Researcher: The binder covers a surface made of helices and neighbouring strands on a toxin-antitoxin protein from Mesorhizobium ephedrae, annotated as a cytotoxic translational repressor.

The target sequence is: MKEIAYSKAALKALMRMPANTAALIRSKIEQYAREPETLANNVKTLAGMDGVLRLRVGDWRVVFTETGDVVAIIRVAPRGGAYE

The starting nanobody, numbered sequentially along its chain, is: QVQLVESGGGLVQAGGSLRLSCAASGSISIILLMGWYRQAPGKERELVAAITGGGNTNYADSVKGRFTISRDNAKNTVYLQMNSLKPEDTAVYYCNFFILSPAGGFFRARNYWGKGTPVTVSS

Predicted structure:
């Protein structure tokens, strides 16, 4: 299982959302880090950004990068809210 | 490096109450999320109640109005007050802490799970 790291921005988003939503998003991030093929349909590359990916979790999007043994969570935001 | 100690489970008659406690000890930095999960025989583990570091709470539909999650920030402890217990609440209850520590401009996350505390509700 790859190591998972969170940005400060991702932390703040997770702390402000409903607790069950935060728990679901965490569990999907961990599933991706363990078994990425099981979430292949939920993952896309962000346009114009090589190596930057988005994981769909319901109405939420997790923006992350993946290098070596690390999944780095950059941002967590509602649909349409946070691709910058 | 972090250990969780659960207590408060046991045998209770339907309609009764129990209060579960889970205390985290060790090198604790930022607690982002705490929760209670349960697993009945032959079923998958399910989320029962969760509380964020900011105090935001959520409950499974099956326990709303009967269970209350709370925390004591000073003691790194999460509680589950279980009222109006039903036989369907019989399960092993697990606490979970999602704890973050700084790592070079990011935060490394660790999930910690308790060993579980059995709850049996007799009819």
């Amino acid at each position: 299982m790859k190591e998972i790291a969170y940005s400060k921005a991702a932390l703040k988003a997770l702390m402000r959302m409903p607790a069950n939503t935060a728990a679901l998003i965490r569990s999907k991030i961990e599933q991706y880090a363990r078994e990425p093929e099981t979430l292949a349909n939920n993952v896309k590359t962000l346009a114009g950004m090589d190596g930057v990916l988005r994981l769909r979790v319901g109405d939420w999007r997790v923006v992350f990068t993946e290098t070596g043994d690390v999944v780095a969570i950059i941002r967590v935001a509602p649909r349409g809210g946070a691709y910058e | 490096q972090v250990q969780l100690v659960e207590s408060g489970g046991g045998l209770v008659q339907a309609g009764g109450s129990l209060r579960l406690s889970c205390a985290a000890s060790g090198s604790i930095s930022i607690i982002l999320l705490m929760g209670w999960y349960r697993q009945a025989p032959g079923k998958e583990r399910e989320l029962v109640a969760a509380i964020t570091g900011g105090g935001n709470t959520n409950y499974a539909d099956s326990v709303k109005g009967r269970f209350t999650i709370s925390r004591d920030n000073a003691k790194n402890t999460v509680y589950l007050q279980m009222n109006s217990l039903k036989p369907e609440d019989t399960a092993v209850y697990y606490c979970n802490f999602f704890i973050l520590s700084p790592a070079g401009g990011f935060f490394r996350a660790r999930n910690y799970w308790g060993k579980g505390t059995p709850v049996t509700v007799s009819s």

Modeller: Its CDR1 and CDR2 lie against the target's helices, while CDR3 reaches the strand around the target's Tyr6. Every structure and binding outcome here is a computed prediction, with no assay behind it. Each candidate carries substitutions in the parent, the best binder design so far.

Researcher: Does asparagine 56 to threonine improve binding over the parent?

Modeller: No, predicted binding declines. This CDR2 asparagine only grazes the target's Met17, Pro18 and Ala19, yet the threonine version has no reliable placement. Such light contacts don't explain the loss.

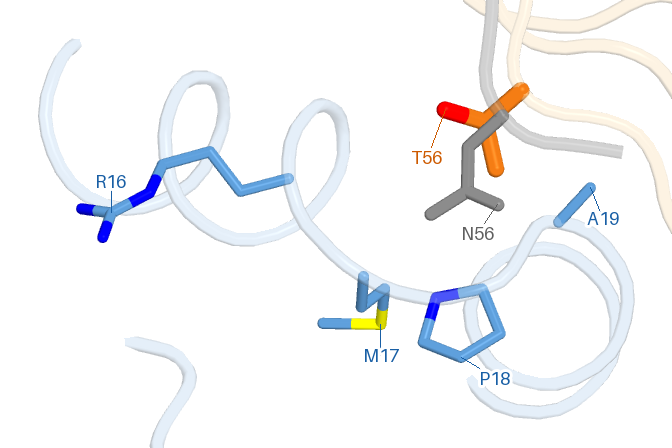
Asparagine 56 to threonine near the target's Met17, Pro18 and Ala19, with the old side chain gray, the new one orange and target residues blue. Dashes in these pictures mark polar contacts in a single prediction; the description keeps to bonds found in a majority of the models.

Researcher: Is phenylalanine 106 to tryptophan a stronger binder?

Modeller: Yes, it is predicted to be stronger and becomes the parent. Both CDR3 rings rest on the target's Ala5, Tyr6, Ser7 and Ala72. The larger ring may cover this patch better, although it gives up the target's Ile74, and the binder's Arg108 stops packing against the target's Glu3.

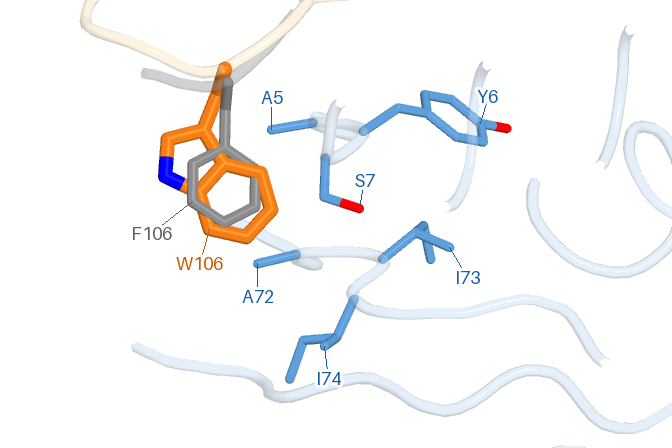
Phenylalanine 106 to tryptophan beside the target's Ala5, Tyr6, Ser7 and Ala72.

Researcher: Leucine 33 to asparagine: gain, loss or wash?

Modeller: A large predicted loss. The CDR1 leucine sits against the target's Ala19, Ala22 and Ala23, and with asparagine the complex is uncertain. Alanine methyl groups probably make poor partners for a polar amide.

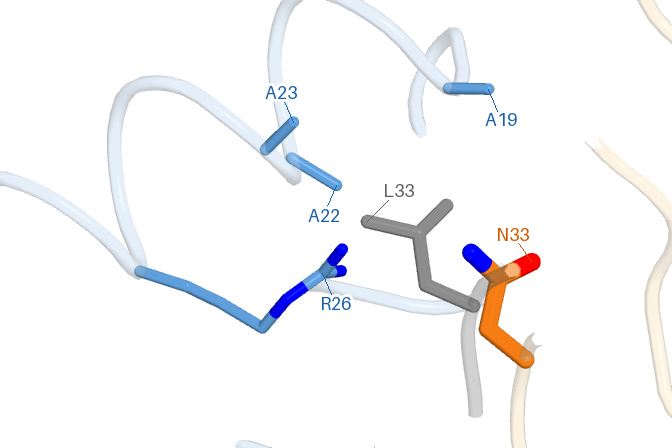
Leucine 33 to asparagine beside the target's Ala19, Ala22 and Ala23.

Researcher: Does asparagine 96 to aspartate improve binding?

Modeller: No, modelled binding declines. This CDR3 residue trades a hydrogen bond to the target's Arg26 for a salt bridge, while the binder's Arg110 loses its bridge to the target's Glu3. The new charge pair may not repay the cost of stripping water from an acid.

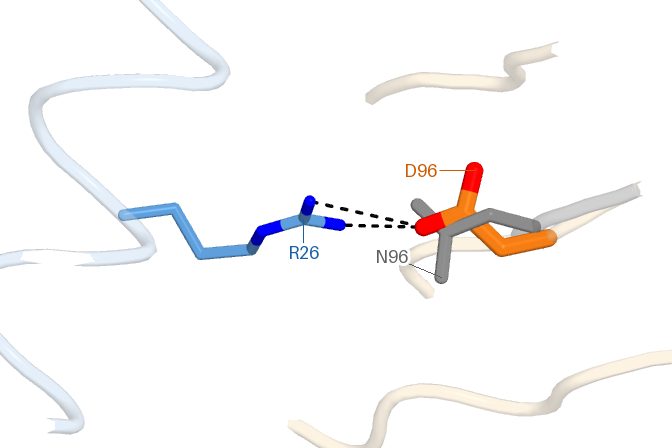
Asparagine 96 to aspartate beside the target's Arg26.

Researcher: Is phenylalanine 107 to arginine stronger?

Modeller: No, it is predicted to be much weaker. This CDR3 phenylalanine makes a backbone hydrogen bond with the target's Tyr6 and packs along Tyr6, Ser7, Lys8 and Leu11. Arginine yields no dependable arrangement, plausibly because a positive charge suits neither the leucine nor the lysine.

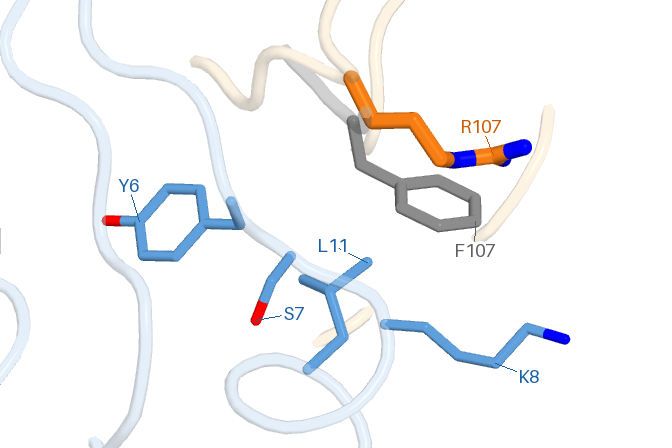
Phenylalanine 107 to arginine beside the target's Tyr6, Ser7, Lys8 and Leu11.

Researcher: And phenylalanine 107 to histidine: gain, loss or wash?

Modeller: A predicted loss. Histidine keeps the backbone bond and touches the target's Lys8 and Leu11, but no longer packs against Tyr6 or Ser7. The binder's Leu33 also leaves the target's Ala22. A smaller, more polar ring seems to fill the site less well.

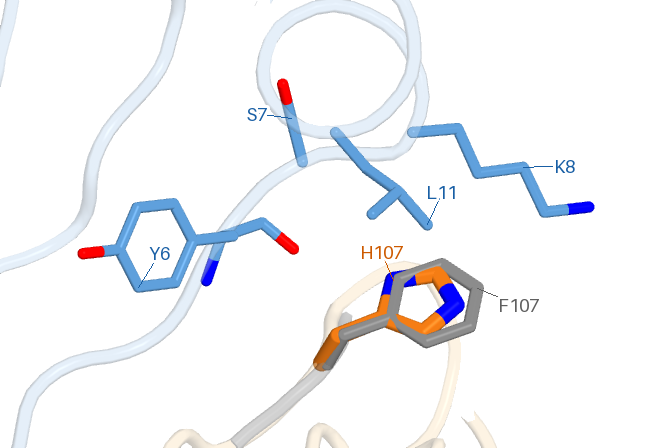
Phenylalanine 107 to histidine beside the target's Tyr6, Ser7, Lys8 and Leu11.

Researcher: Does phenylalanine 98 to tyrosine improve binding?

Modeller: Yes, predicted binding improves greatly, making this the parent. The CDR3 ring still lies against the target's Tyr6 and Arg26, and now hydrogen bonds to Tyr6. Adding that bond while keeping the packing may explain the gain, despite the binder's Asn111 losing its bond to Arg26.

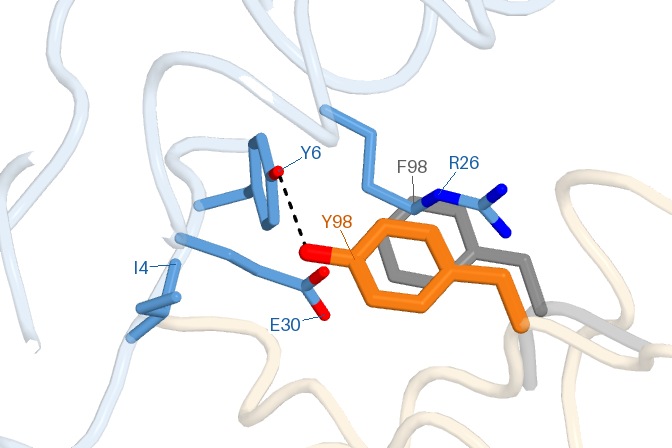
Phenylalanine 98 to tyrosine among the target's Ile4, Tyr6, Arg26 and Glu30.

Researcher: Is asparagine 96 to threonine stronger?

Modeller: No, it is expected to bind about as well, so the parent stays. Threonine drops the hydrogen bond to the target's Arg26, and the binder's Asn111 shifts from the target's Glu30 to Arg26. The bond from position 96 looks dispensable. Arg110 again loses its bridge to the target's Glu3, so that alone is unlikely to explain the aspartate result.

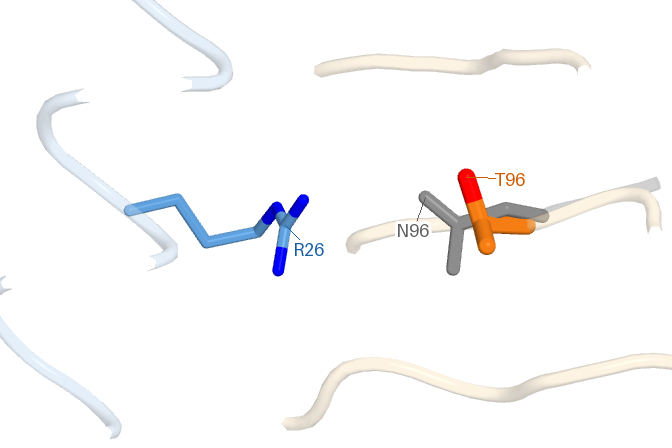
Asparagine 96 to threonine beside the target's Arg26.

Researcher: Tyrosine 98 to asparagine: gain, loss or wash?

Modeller: A modelled loss. Asparagine still touches the target's Arg26, but both the bond and the packing with Tyr6 disappear. The binder's Ile30 and Leu33 also slip off the target's Leu11 and Ala19, respectively. A short polar side chain probably supplies too little nonpolar bulk.

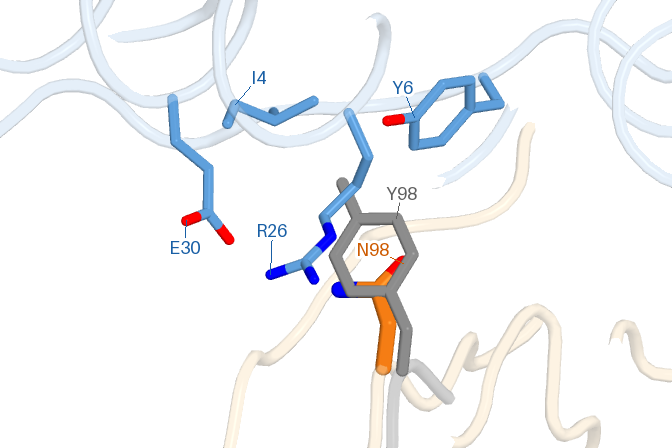
Tyrosine 98 to asparagine among the target's Ile4, Tyr6, Arg26 and Glu30.

Researcher: Does combining leucine 33 to isoleucine, tyrosine 98 to asparagine, phenylalanine 107 to leucine and asparagine 111 to aspartate improve binding?

Modeller: No, predicted binding falls sharply, with no trustworthy pose. In the parent, these positions contact the target's alanine patch, Tyr6, Leu11 and Glu30. Asn98 is already unfavorable alone, but the blame cannot be divided.

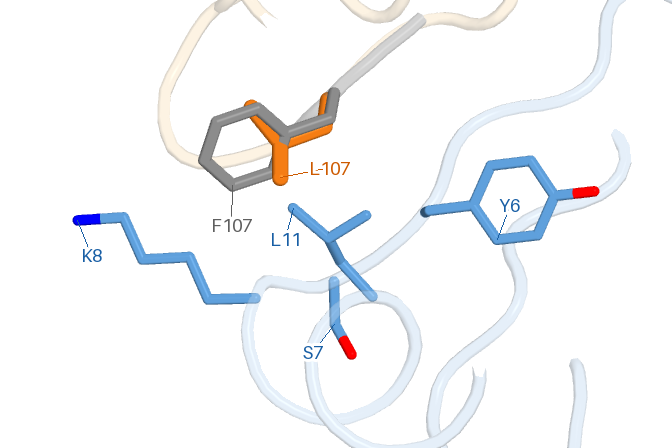
Phenylalanine 107 to leucine beside the target's Tyr6, Ser7, Lys8 and Leu11.

Researcher: Is a candidate with leucine 32 to tyrosine, asparagine 56 to glycine, tyrosine 98 to leucine and phenylalanine 107 to tyrosine stronger?

Modeller: No, it is computed to be far weaker, and its placement is unresolved. The parent's Leu32 nestles against the target's Leu11, Leu14 and Met15, and its Asn56 bonds to the target's backbone at Arg16 and Met17. Crowding the former site or losing those bonds could matter, but no substitution is isolated.

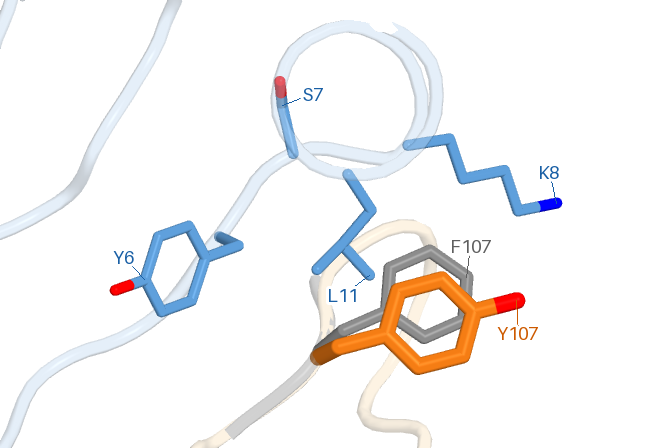
Phenylalanine 107 to tyrosine beside the target's Tyr6, Ser7, Lys8 and Leu11.

Researcher: Leucine 32 to valine, alanine 103 to arginine, alanine 109 to glycine and asparagine 111 to serine together: gain, loss or wash?

Modeller: A predicted gain, and the whole set enters the parent. Val32 keeps the target's Leu14 and Met15 but releases Leu11. Arg103 forms a salt bridge with the target's Glu3, where alanine had no steady contact, while Arg110 loses its own. Gly109 keeps a backbone bond to the target's Ile4 but stops packing against Tyr6. Ser111 bonds to the target's Arg26 as well as Glu30. The binder's Thr52 and Gly54 also engage the target's Met15. No single substitution can take the credit.

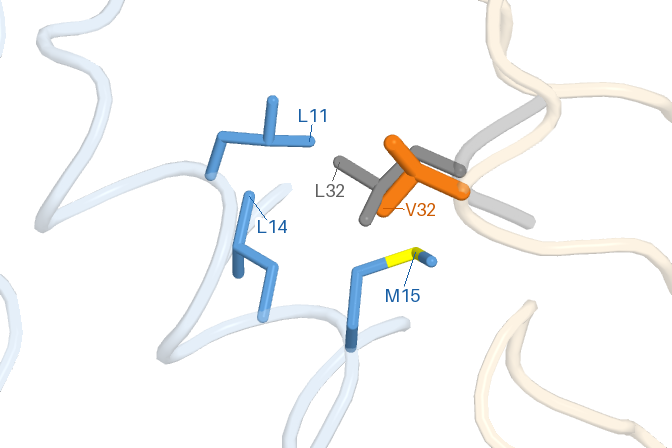
Leucine 32 to valine beside the target's Leu11, Leu14 and Met15.

Researcher: Does tyrosine 98 to leucine alone improve binding?

Modeller: No, predicted binding is on a par, and tyrosine stays. Leucine packs against the target's Arg26 but loses Tyr6, while the binder's Val32 moves from the target's Leu14 and Met15 to Leu11. The hydroxyl bond therefore seems optional in this parent, perhaps because a nonpolar side chain allows compensating rearrangements.

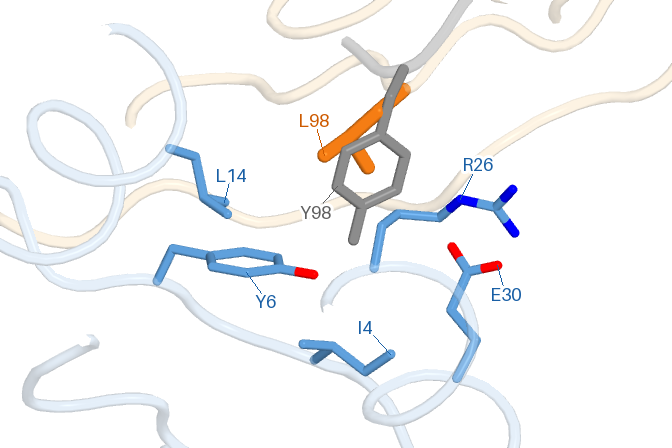
Tyrosine 98 to leucine among the target's Ile4, Tyr6, Leu14, Arg26 and Glu30.

Researcher: Is phenylalanine 107 to tyrosine alone stronger?

Modeller: No, it is modelled as binding about equally, so phenylalanine remains. Tyrosine preserves the backbone bond and the packing from the target's Tyr6 to Leu11, though the binder's Gly54 loses its bond to the target's Met15. The six-membered ring appears to be what counts.

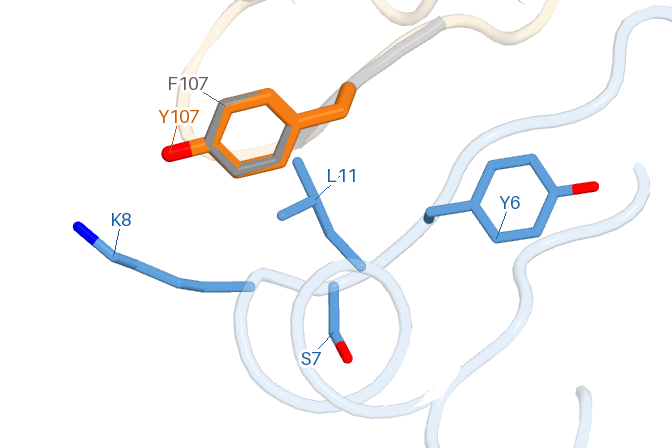
Phenylalanine 107 to tyrosine beside the target's Tyr6, Ser7, Lys8 and Leu11.

Researcher: Serine 111 to aspartate: gain, loss or wash?

Modeller: A heavy predicted loss. Serine bonds to the target's Arg26 and Glu30, whereas aspartate forms a salt bridge with Arg26 and abandons Glu30, which probably repels it. The binder's framework Tyr37 loses its own bond to Arg26, and packing against the target's Leu14 and Ala19 thins.

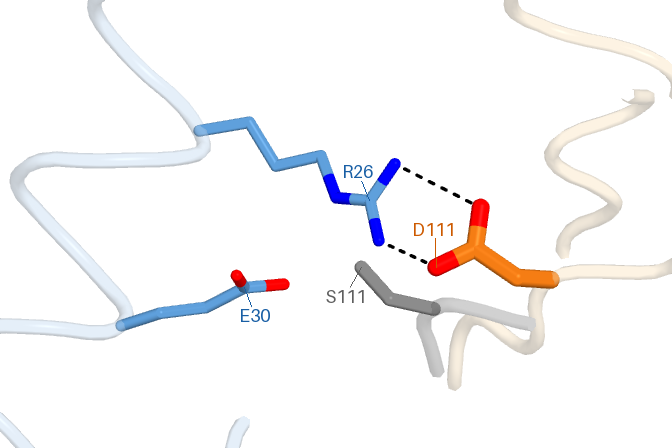
Serine 111 to aspartate beside the target's Arg26 and Glu30.

Researcher: Does asparagine 58 to glycine improve binding?

Modeller: No, computed binding is on a par, and the parent is kept. The CDR2 asparagine packs against the target's Ala19 and Asn20 and bonds to Asn20, while glycine merely brushes them. New bonds from the binder's Asn56 and Thr57 to the target's backbone may compensate.

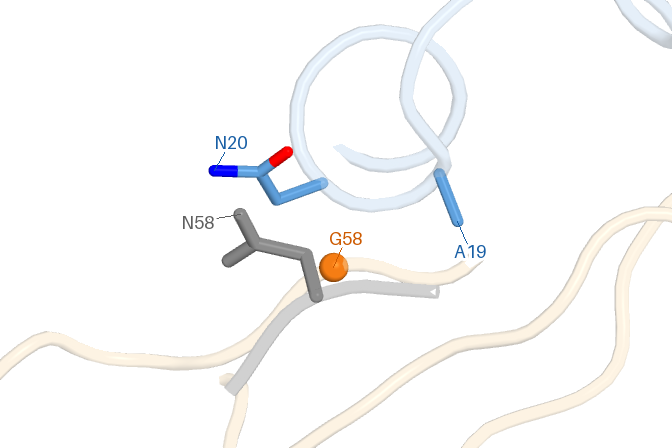
Asparagine 58 to glycine beside the target's Ala19 and Asn20.

Researcher: Is glycine 109 to glutamate stronger?

Modeller: No, it is predicted to be far weaker. Glutamate keeps the backbone bond to the target's Ile4, adds a bond and packing with Tyr6, and forms a salt bridge with Arg26. However, the binder's Ile30 and Val32 lose the target's Leu11, Leu14 and Met15. Accommodating the long acid may pull CDR1 off that nonpolar patch.

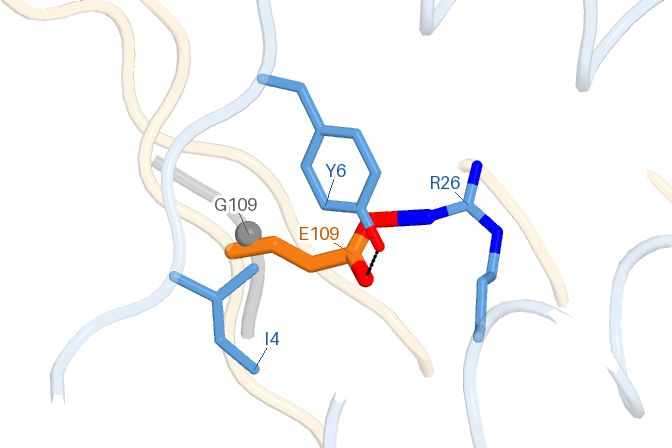
Glycine 109 to glutamate among the target's Ile4, Tyr6 and Arg26.

Researcher: Glycine 53 to methionine, threonine 57 to leucine, arginine 103 to lysine and tryptophan 106 to glutamine together: gain, loss or wash?

Modeller: A large predicted loss, with no convincing pose. The parent's Gly53 and Thr57 only skim the target's Met15 and Ala19, while Arg103 pairs with Glu3 and Trp106 covers the Ala5 patch. Removing that ring is a plausible cause, but the effects are inseparable.

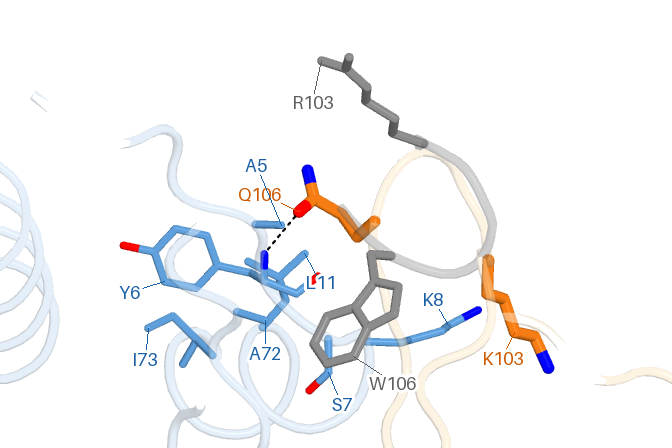
Tryptophan 106 to glutamine and arginine 103 to lysine, with the target's Ala5, Tyr6, Ser7 and Ala72.

Researcher: Which design comes out best overall?

Modeller: The one carrying Val32, Tyr98, Arg103, Trp106, Gly109 and Ser111. Its modelled interface is confident, and it is predicted to bind far better than the starting nanobody.

Its sequence is: QVQLVESGGGLVQAGGSLRLSCAASGSISIIVLMGWYRQAPGKERELVAAITGGGNTNYADSVKGRFTISRDNAKNTVYLQMNSLKPEDTAVYYCNFYILSPRGGWFRGRSYWGKGTPVTVSS

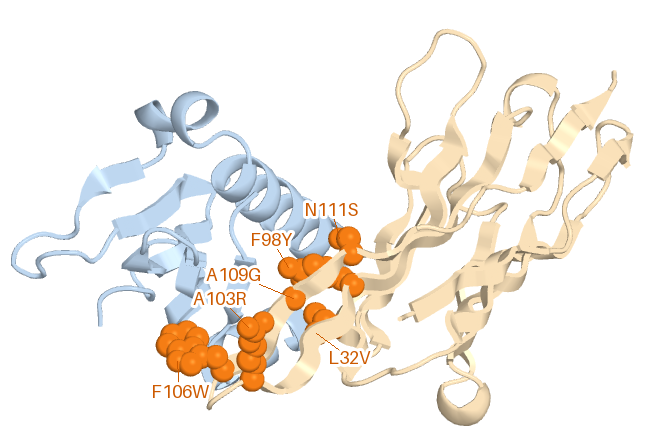
The final complex, with the target pale blue, the binder pale orange and side chains that differ from the start as orange spheres.

Researcher: What does this target want from a binder?

Modeller: The predictions favor aromatic rings along the target's strand around Tyr6: tryptophan at binder position 106 and phenylalanine or tyrosine at 107, with backbone bonds from 107 and 109. Position 98 suits tyrosine, though leucine matches it in the later parent. The target's helices favor nonpolar partners, with Leu33 on the alanines and Ile30 and Val32 on Leu11, Leu14 and Met15.

The best design also offers arginine to the target's Glu3 and a neutral serine to Arg26 and Glu30, although these arrive together with Val32 and Gly109. The binder's Asn58 and Asn96 look replaceable, while Asn56 seems worth keeping.

The predictions disfavor asparagine at 33 or 98, and arginine or histidine at 107. They also disfavor acids at 96, 109 and 111: each forms a salt bridge with the target's Arg26, yet each lowers predicted binding and costs contacts elsewhere.